# Reshaping a minibinder's interface with a transposase

The target is an IS200/IS605 family transposase from Acidobacteriota.

Target sequence: MNNMANTYSALFYHIVFSTKGRKRWITPDIEDRVWAYIGGVARAHGLIAIQVGGIEDHIHVLIMAKPIHSPSEIAKWLKGETSKWIHTEFDNMRSFQWQDGYGVFSVSKVKVPAVVEYIKGQRDHHSSEAFEDEYERMLERHGVEFDPQYLLG

Starting binder sequence: SGIRVERARDEDGNLIILAFYNEEAFEGIADEDSPQYKLLEFANDSGFNISLHPDEDDPHFVFSKAGIGEDFFKDFLEEAKEIAAQ

This is the structural model for those sequences.
């Protein structure tokens, strides 16, 4: 049914996940390679990553997707394939792990530029705010109920 | 289509593509049948990383790819311009 001449979608997902225990693994000297690899994982699965960013302990990705793309599959691919690559690429990161879970939020096309600027500004944003506080605000803003005890793992 | 495609170089001298999307073009980026979507898809399928630069005066996408050869880049740029002209 999808692919009829009159079928339209504008599906943008803002996906957020962190390193296990918020450990600051993704240092400035390697972050560009990590962001680029995440973009490549998305590309390998037919997704378009509009922006990838974050800081040492967490990732923000803005994905343009089609109706056939499950948000859970997207998060699984991005986290799983990137951690595998990290283990093989960096000898000193063999114990690297993502925290269980992820956040996924829909983004209207009108808001895409604002989300891009937000992702690009992550280092400035976190000069005074930890990931946990940011993530709780995102969950609250989107009306998502959560248990603070399980936010951290 | 509202798209203008230009070659450029980044701060490190690597070849990149700038794809300027005016407001009308940006409205079409999720329409799979539009040239606005097709250009993004073509860049993605060709192995480019895509980044949106929502500059107030000159919003554009940057297409970048590590280790790109000049012949590949020239062929890509030619096709990208053809898509943008649709």
């Amino acid at each position: 049914m999808n692919n009829m001449a009159n079928t339209y979608s504008a599906l943008f997902y803002h996906i957020v996940f962190s390193t296990k225990g918020r450990k600051r693994w993704i240092t400035p000297d390697i972050e560009d390679r990590v962001w680029a690899y995440i973009g490549g994982v998305a590309r390998a699965h037919g997704l378009i990553a509009i922006q990838v960013g974050g800081i040492e302990d967490h990732i923000h990705v803005l994905i343009m997707a089609k109706p056939i793309h499950s948000p859970s599959e997207i998060a699984k691919w991005l986290k799983g394939e990137t951690s595998k690559w990290i283990h093989t690429e960096f000898d000193n990161m063999r114990s690297f792990q993502w925290q269980d879970g992820y956040g996924v939020f829909s983004v209207s096309k009108v808001k895409v530029p604002a989300v891009v600027e937000y992702i690009k500004g992550q280092r400035d944003h976190h000069s005074s705010e930890a990931f946990e506080d940011e993530y709780e605000r995102m969950l609250e803003r989107h009306g998502v109920e959560f248990d603070p005890q399980y936010l951290l793992g | 289509s509202g798209i203008r495609v230009e070659r450029a170089r980044d701060e490190d001298g690597n070849l990149i593509i700038l794809a300027f999307y005016n407001e009308e073009a940006f409205e079409g980026i999720a329409d799979e049948d539009s040239p606005q979507y097709k250009l993004l898809e073509f860049a993605n399928d060709s192995g480019f990383n895509i980044s949106l630069h929502p500059d107030e005066d000159d919003p554009h996408f940057v297409f970048s790819k590590a280790g790109i050869g000049e012949d590949f880049f020239k062929d890509f740029l030619e096709e990208a311009k053809e898509i943008a002209a649709q």

Every structure and effect described here comes from a computational prediction of the interface, not from measurement.

## Binder position 52 and the hydrophobic surface it faces

The first mutant, p.Phe26Met + p.Ile50Val + p.Leu52Phe, is a large predicted loss against the starting design, which remains the current lead. In the binder's first helix, Phe26 rests on target Val112 and Pro113. In its third strand, Ile50 grazes target residues 48 to 50, while Leu52 lies against target Val116 and hydrogen-bonds through its backbone to target Lys120. The mutant has no reliable placement on the target. All three replacements are hydrophobic, which suggests that shape matters as well as oiliness.

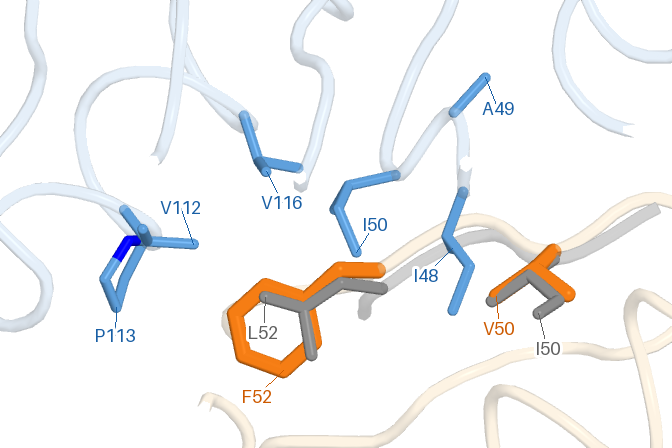
Binder mutations p.Leu52Phe + p.Ile50Val near target Ile48, Ile50 and Val116, with old side chains in gray, new ones in orange and target residues in blue. Throughout, dashed lines are the polar contacts of just the one model drawn; some don't hold up in repeat predictions, and the text doesn't count them.

The calculation strongly disfavors p.Asp33Gln + p.Phe48Ser + p.Leu52Asp. Of the binder loop residues, Asp33 has no lasting target partner, and Phe48 bonds to target Arg43 through its backbone. Asp52 would bring a charge against target Val116, where shedding water is likely to be costly. That is a plausible cause, but the mutant's binding mode is uncertain and the other mutations may contribute.

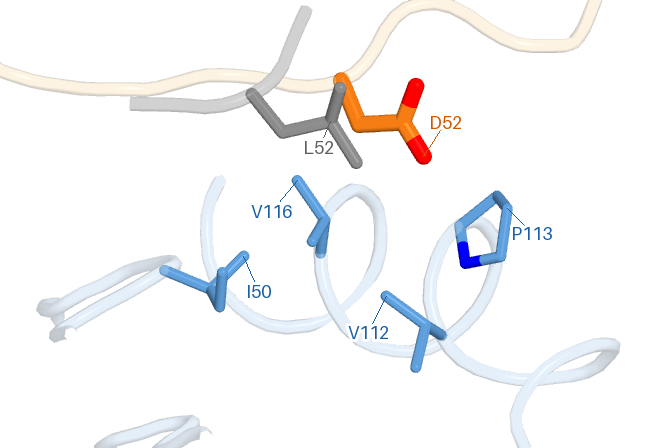
Binder p.Leu52Asp beside target Ile50, Val112, Pro113 and Val116.

Combining p.Gly47Tyr + p.Phe48Ile + p.Leu52Pro is expected to hurt badly. Binder Gly47 and Phe48 sit in the loop beside target Arg43, and Leu52 uses its backbone to hold target Lys120. Proline lacks an amide hydrogen and fits poorly in most strands, while replacing glycine restricts how a loop can bend. Backbone strain may therefore explain why no convincing complex emerges.

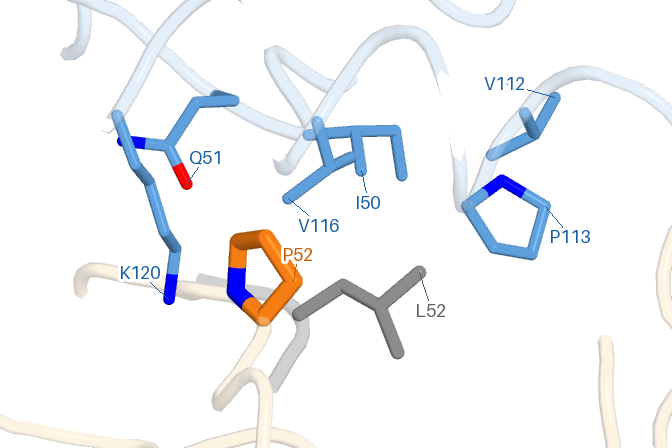
Binder p.Leu52Pro, laid onto the current lead's pose, near target Ile50, Val116 and Lys120.

For p.Ala30Arg + p.Asp31Glu + p.Leu52Val, the predicted loss is again large. The binder's small loop residue Ala30 tucks against target Ala10 and Phe12, while its neighbor Asp31 makes no consistent contact. Arginine may be too bulky for that spot, and valine at 52 may fall short of target Val116. The mutant cannot be positioned well enough to check either idea.

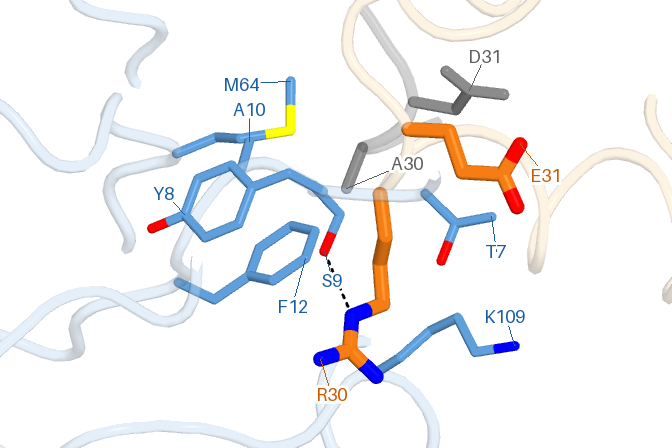
Binder p.Ala30Arg + p.Asp31Glu near target Ser9, Ala10, Phe12 and Met64.

## The binder's loops and helices

The mutant p.Glu32Lys + p.Pro54Lys + p.Phe61Ile is expected to reduce affinity sharply. In the current lead's loops, Glu32 forms a salt bridge with target Lys66, and Pro54 leans on target Pro113 and Glu117. Phe61, in the fourth strand, meets target Ile50. No dependable arrangement is found for the mutant. Placing lysine opposite Lys66 could turn attraction into repulsion, although the two lost rings may matter too.

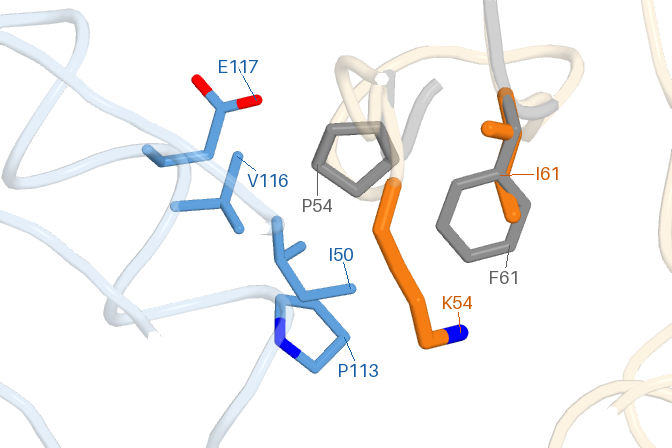
Binder p.Pro54Lys + p.Phe61Ile, overlaid on the current lead's pose, with target Ile50, Pro113 and Glu117.

On its own, p.Ile29Thr is strongly disfavored. Binder Ile29 extends from a loop onto the ring of target Phe12, and with threonine there the docking becomes uncertain. Threonine keeps the branched shape but is smaller and more polar, so this position appears to need a substantial hydrophobic surface.

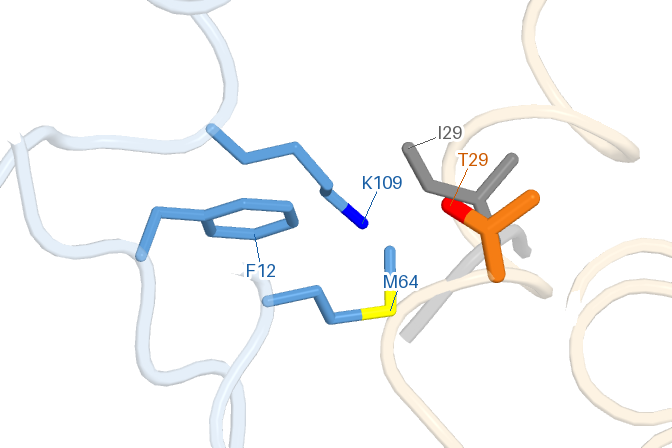
Binder p.Ile29Thr among target Phe12, Met64 and Lys109.

Another single mutation, p.Tyr37Glu, brings a large predicted loss. Tyr37, in the binder's second helix, lies against target Met64, a common pairing of an aromatic ring with a sulfur-containing side chain. Glutamate replaces that broad face with a charge, which probably explains why the mutant finds no clear seat on the target.

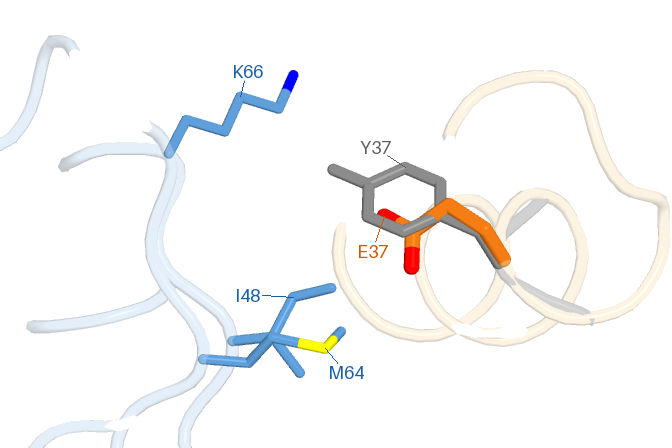
Binder p.Tyr37Glu, placed on the current lead's pose, near target Ile48, Met64 and Lys66.

The mutation p.Gly47Glu is expected to hurt, though less severely. Binder Gly47 only brushes target Arg43, whereas glutamate settles against it. An added contact between opposite charges looks attractive, so the contacts do not explain the loss. The loop may prefer the backbone freedom of glycine.

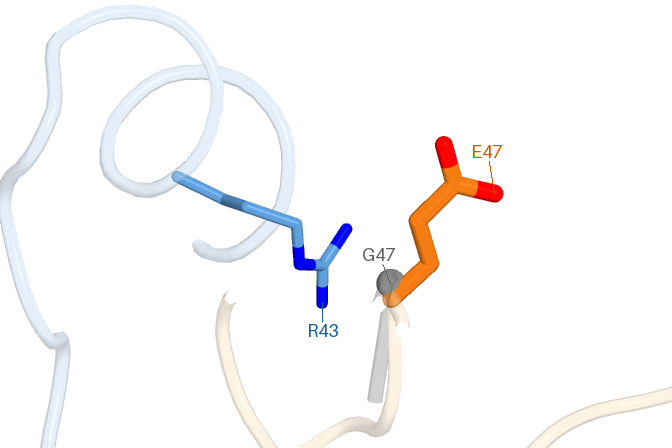
Binder p.Gly47Glu next to target Arg43.

With p.Ala30Met + p.Gly47Ile + p.Ser51Ile, predicted affinity falls steeply. The mutations enlarge the binder residue facing target Ala10 and Phe12, replace the loop glycine again, and remove the third-strand hydroxyl that can bond to target Gln51. The resulting complex is too uncertain to interpret. Three small residues become bulky together, and any of them could cause crowding.

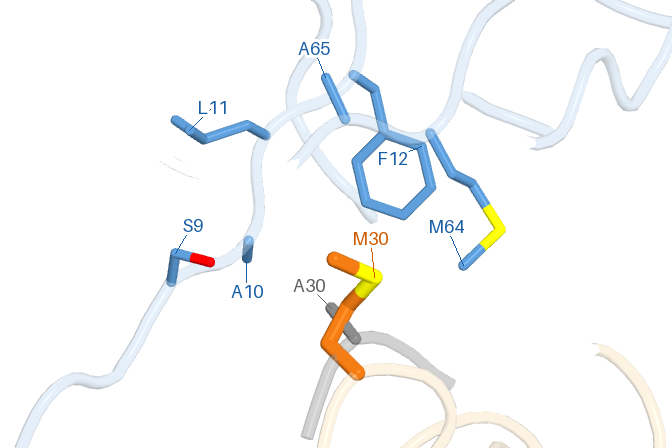
Binder p.Ala30Met near target Ala10, Phe12 and Met64.

The combination p.Glu27Gln + p.Glu41Asp + p.Leu52Val is disfavored by the calculation. Binder Glu27, in the first helix, bonds to target Lys109 through its backbone, as glutamine also could. Shortening second-helix Glu41 may strain its salt bridge with target Lys66, and shortening Leu52 may loosen its contact with target Val116. These remain guesses, because the mutant has no well-defined bound position. The starting design is still the current lead.

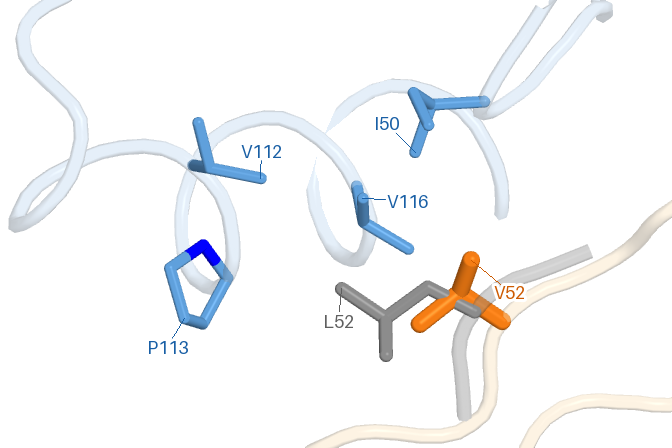
Binder p.Leu52Val facing target Ile50, Val112, Pro113 and Val116.

## The binder's third and fourth strands

The mutant p.Asp45Glu + p.Leu52Met + p.His53Tyr is expected to help, and it becomes the current lead. Binder Met52 keeps the contact with target Val116 and the backbone bond to target Lys120, and it also reaches target Ile50. Its flexible, unbranched chain may suit this surface better than the other replacements tried. Binder Tyr53 lies along Lys120, where histidine made a hydrogen bond, while position 45 has no regular partner in either form. Binder Asp55 now sits near the like charge of target Glu117, a possible cost. All three mutations carry forward, and none can be credited separately.

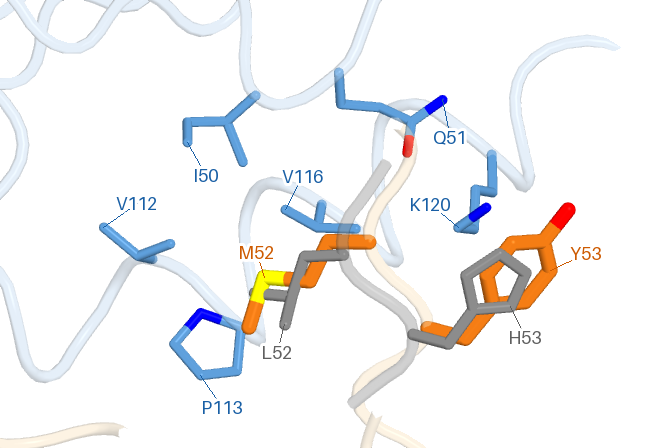
Binder p.Leu52Met + p.His53Tyr with target Ile50, Val116 and Lys120.

Adding p.Phe61Tyr gives a predicted loss. In the current lead, Phe61 just skims target Ile50. Tyrosine loses even that, and the hydrogen bond from binder Ser51 to target Gln51 disappears too. The extra hydroxyl may be hard to accommodate without shifting the binder's third strand, and Phe61 stays.

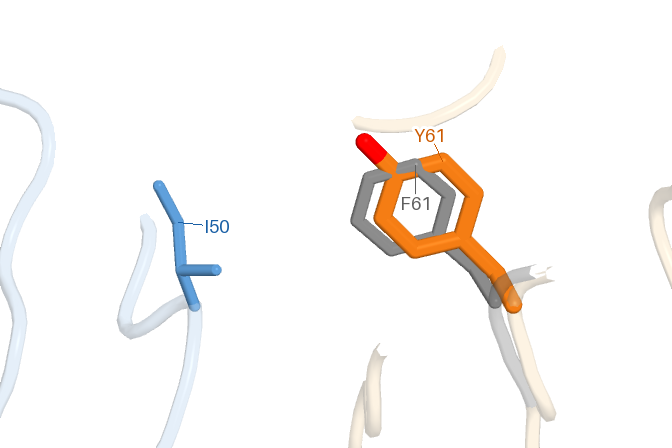
Binder p.Phe61Tyr beside target Ile50.

## The margins of the interface

The single mutation p.Gln36Leu is expected to enhance affinity greatly, and it joins the current lead. Neither residue at this second-helix position makes a persistent target contact. The differences appear elsewhere: the backbone of binder Gly47 bonds to target Arg43, and binder Met52 now touches target Pro113. Leucine may stabilize the helix or its packing within the binder. The gain belongs to this mutation, but the mechanism is only an inference.

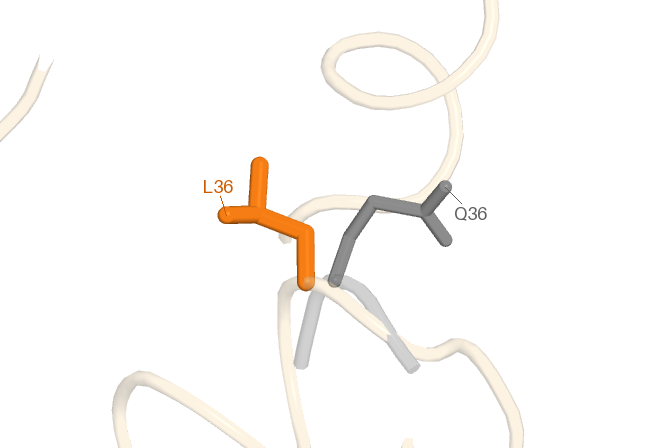
Binder p.Gln36Leu, with no target residue close enough to be drawn.

Next, p.Leu40Ala + p.Pro54Arg + p.Phe61Met produces a large predicted loss. Binder Leu40 lightly touches target Ile48, Ile50 and Met64, whereas alanine reaches only Ile48. Binder Arg54 keeps target Pro113 and Glu117 and adds a backbone bond to the latter, but gives up Val116. Binder Met61 leaves target Ile50, and Met52 loses target Pro113. The new bond apparently cannot make up for thinner hydrophobic packing.

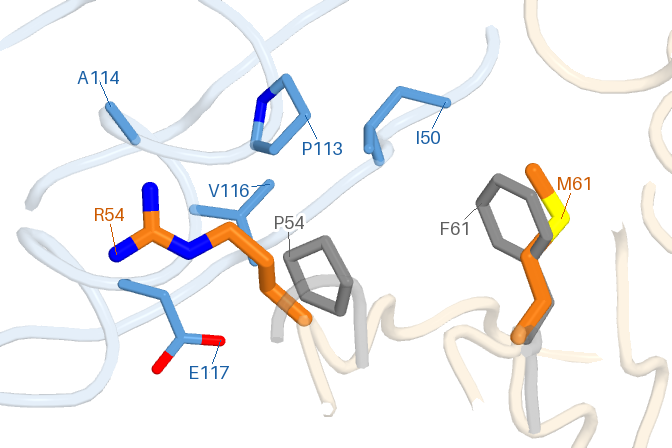
Binder p.Pro54Arg + p.Phe61Met near target Ile50, Pro113, Val116 and Glu117.

The mutant p.Ala8Asp + p.Glu27Ala + p.Asp58Ser leaves predicted affinity essentially unchanged and is not kept. Binder positions 8, in the first strand, and 58, in a loop, do not engage the target before or after. In the current lead, Glu27 makes both a salt bridge and a backbone bond with target Lys109. Alanine retains only the backbone bond, suggesting that the bridge adds little.

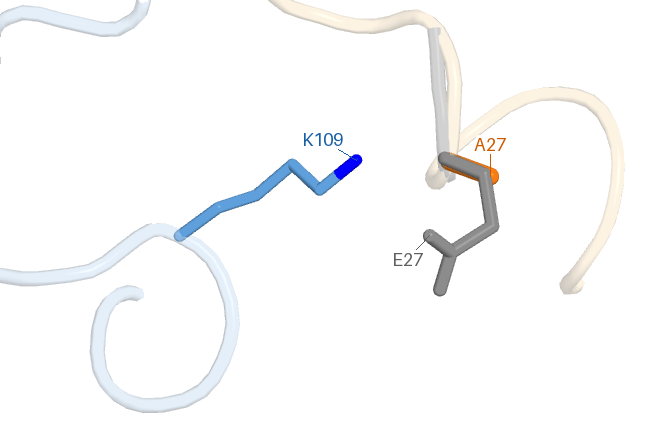
Binder p.Glu27Ala next to target Lys109.

The calculation is similarly neutral about p.Glu27Ala + p.Gly69Ser + p.Glu82Arg, so the current lead stands. Binder loop position 69 and third-helix position 82 have no stable target partners, and Ala27 again keeps the backbone bond to target Lys109. Seeing this with different companion mutations strengthens the inference that the charge at 27 is dispensable.

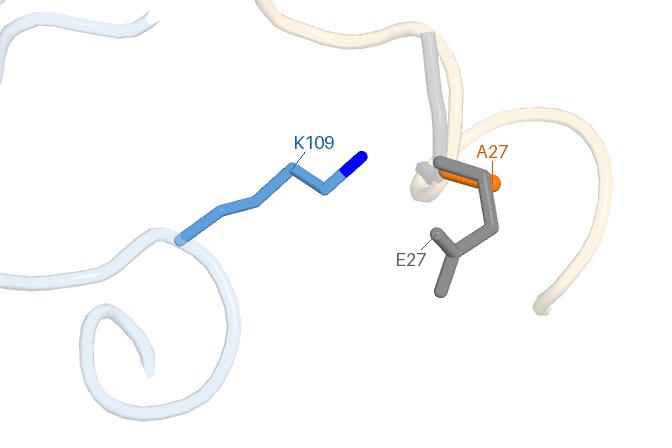
Target Lys109 and the binder mutation p.Glu27Ala.

## The second helix and the neighboring strands

Together, p.Glu41Ala + p.Asn49Phe + p.Ile68Val give a predicted gain, and all three enter the current lead. Binder Asn49, in the third strand, touches target Ala36 and hydrogen-bonds to target Arg43. Phenylalanine gives up that bond and spreads across target Trp35, Ala36 and Val52. Binder Glu41 by now only grazes target Ile48 and Lys66, and alanine keeps the light touch on Ile48. Loop position 68 stays uninvolved. The bond from binder Gly47 to Arg43 and the contact of binder Met52 with target Pro113 are lost. The new aromatic packing plausibly outweighs these losses, although no mutant isolates it.

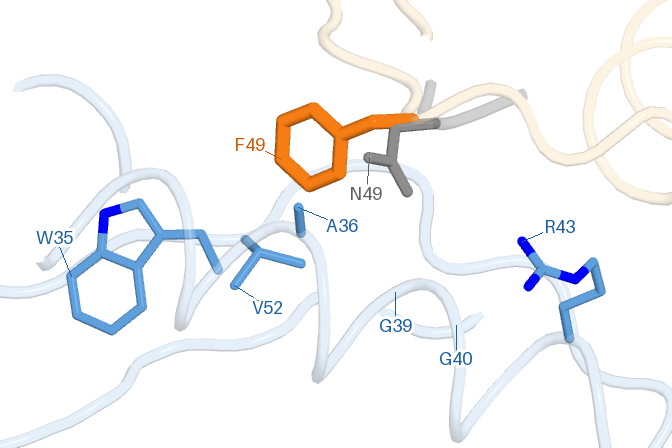
Binder p.Asn49Phe among target Trp35, Ala36, Arg43 and Val52.

The mutant p.Glu32Asp + p.Leu40Tyr + p.Phe61Leu is expected to hurt severely and is set aside. Binder Glu32 pairs with target Lys66, Leu40 sits at the edge of target Ile48, Ile50 and Met64, and Phe61 brushes that same Ile50. Aspartate may be too short, tyrosine too large, or leucine a poor substitute for the ring. Without a trustworthy complex, these possibilities cannot be separated.

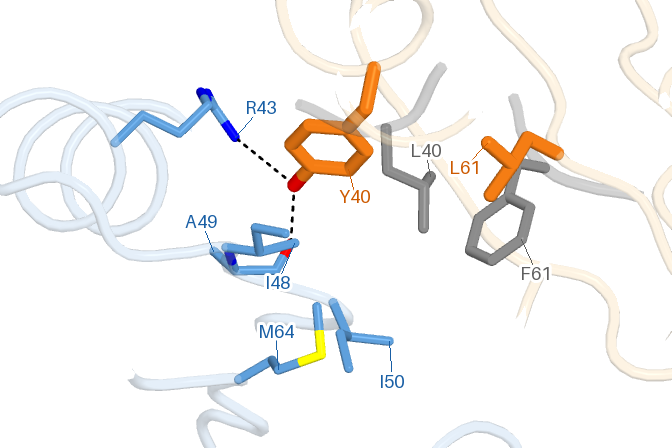
Binder p.Leu40Tyr + p.Phe61Leu near target Ile48, Ile50 and Met64.

## The whole interface

The best design overall carries p.Gln36Leu + p.Glu41Ala + p.Asp45Glu + p.Asn49Phe + p.Leu52Met + p.His53Tyr + p.Ile68Val. It is a large predicted gain over the start, and its interface is modelled with confidence.

Final binder sequence: SGIRVERARDEDGNLIILAFYNEEAFEGIADEDSPLYKLLAFANESGFFISMYPDEDDPHFVFSKAGVGEDFFKDFLEEAKEIAAQ

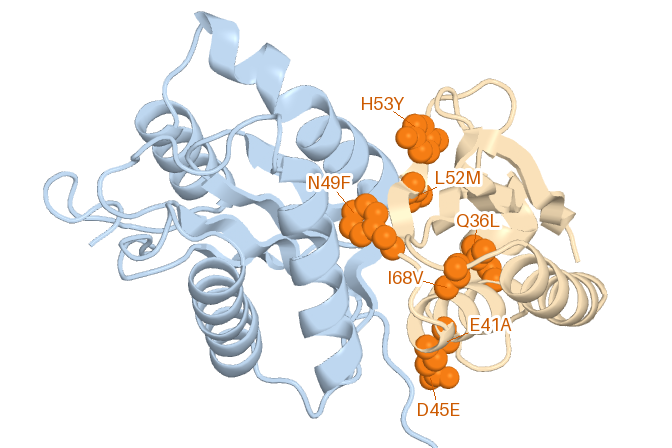
The whole final complex, with the target in pale blue, the binder in pale orange and side chains that differ from the start as orange spheres.

The predictions favor a binder whose third strand combines hydrophobic packing with hydrogen bonds. In the best design, aromatic Phe49 covers target Trp35, Ala36 and Val52, and flexible Met52 spans target Ile50, Val112 and Val116. Small, polar Ser51 and the Met52 backbone bond to target Gln51 and Lys120. Binder Tyr53 lies along that lysine, and Pro54 rests on target Pro113, Val116 and Glu117. Support for these choices comes from combined mutations.

Around this strand, the favored design keeps Phe26 against target Lys109, Val112 and Pro113, a small Ala30 by target Ala10 and Phe12, an acidic Glu32 opposite target Lys66, and Asn44 bonded to the backbone of target Leu47. Single mutations give the clearest guidance. They favor hydrophobic Ile29, which ends up against target Lys109, aromatic Tyr37 on target Met64, glycine at 47, phenylalanine at 61, and leucine at 36 despite its lack of direct contact.

The calculation argues against polar or charged replacements at binder positions 29 and 37, side chains at 47, and an added hydroxyl at 61. More tentatively, it disfavors bulk at 30 and valine, phenylalanine, aspartate or proline at 52. The salt bridge from position 27 appears optional, and extra polar contacts are not expected to help if they come at the expense of hydrophobic fit.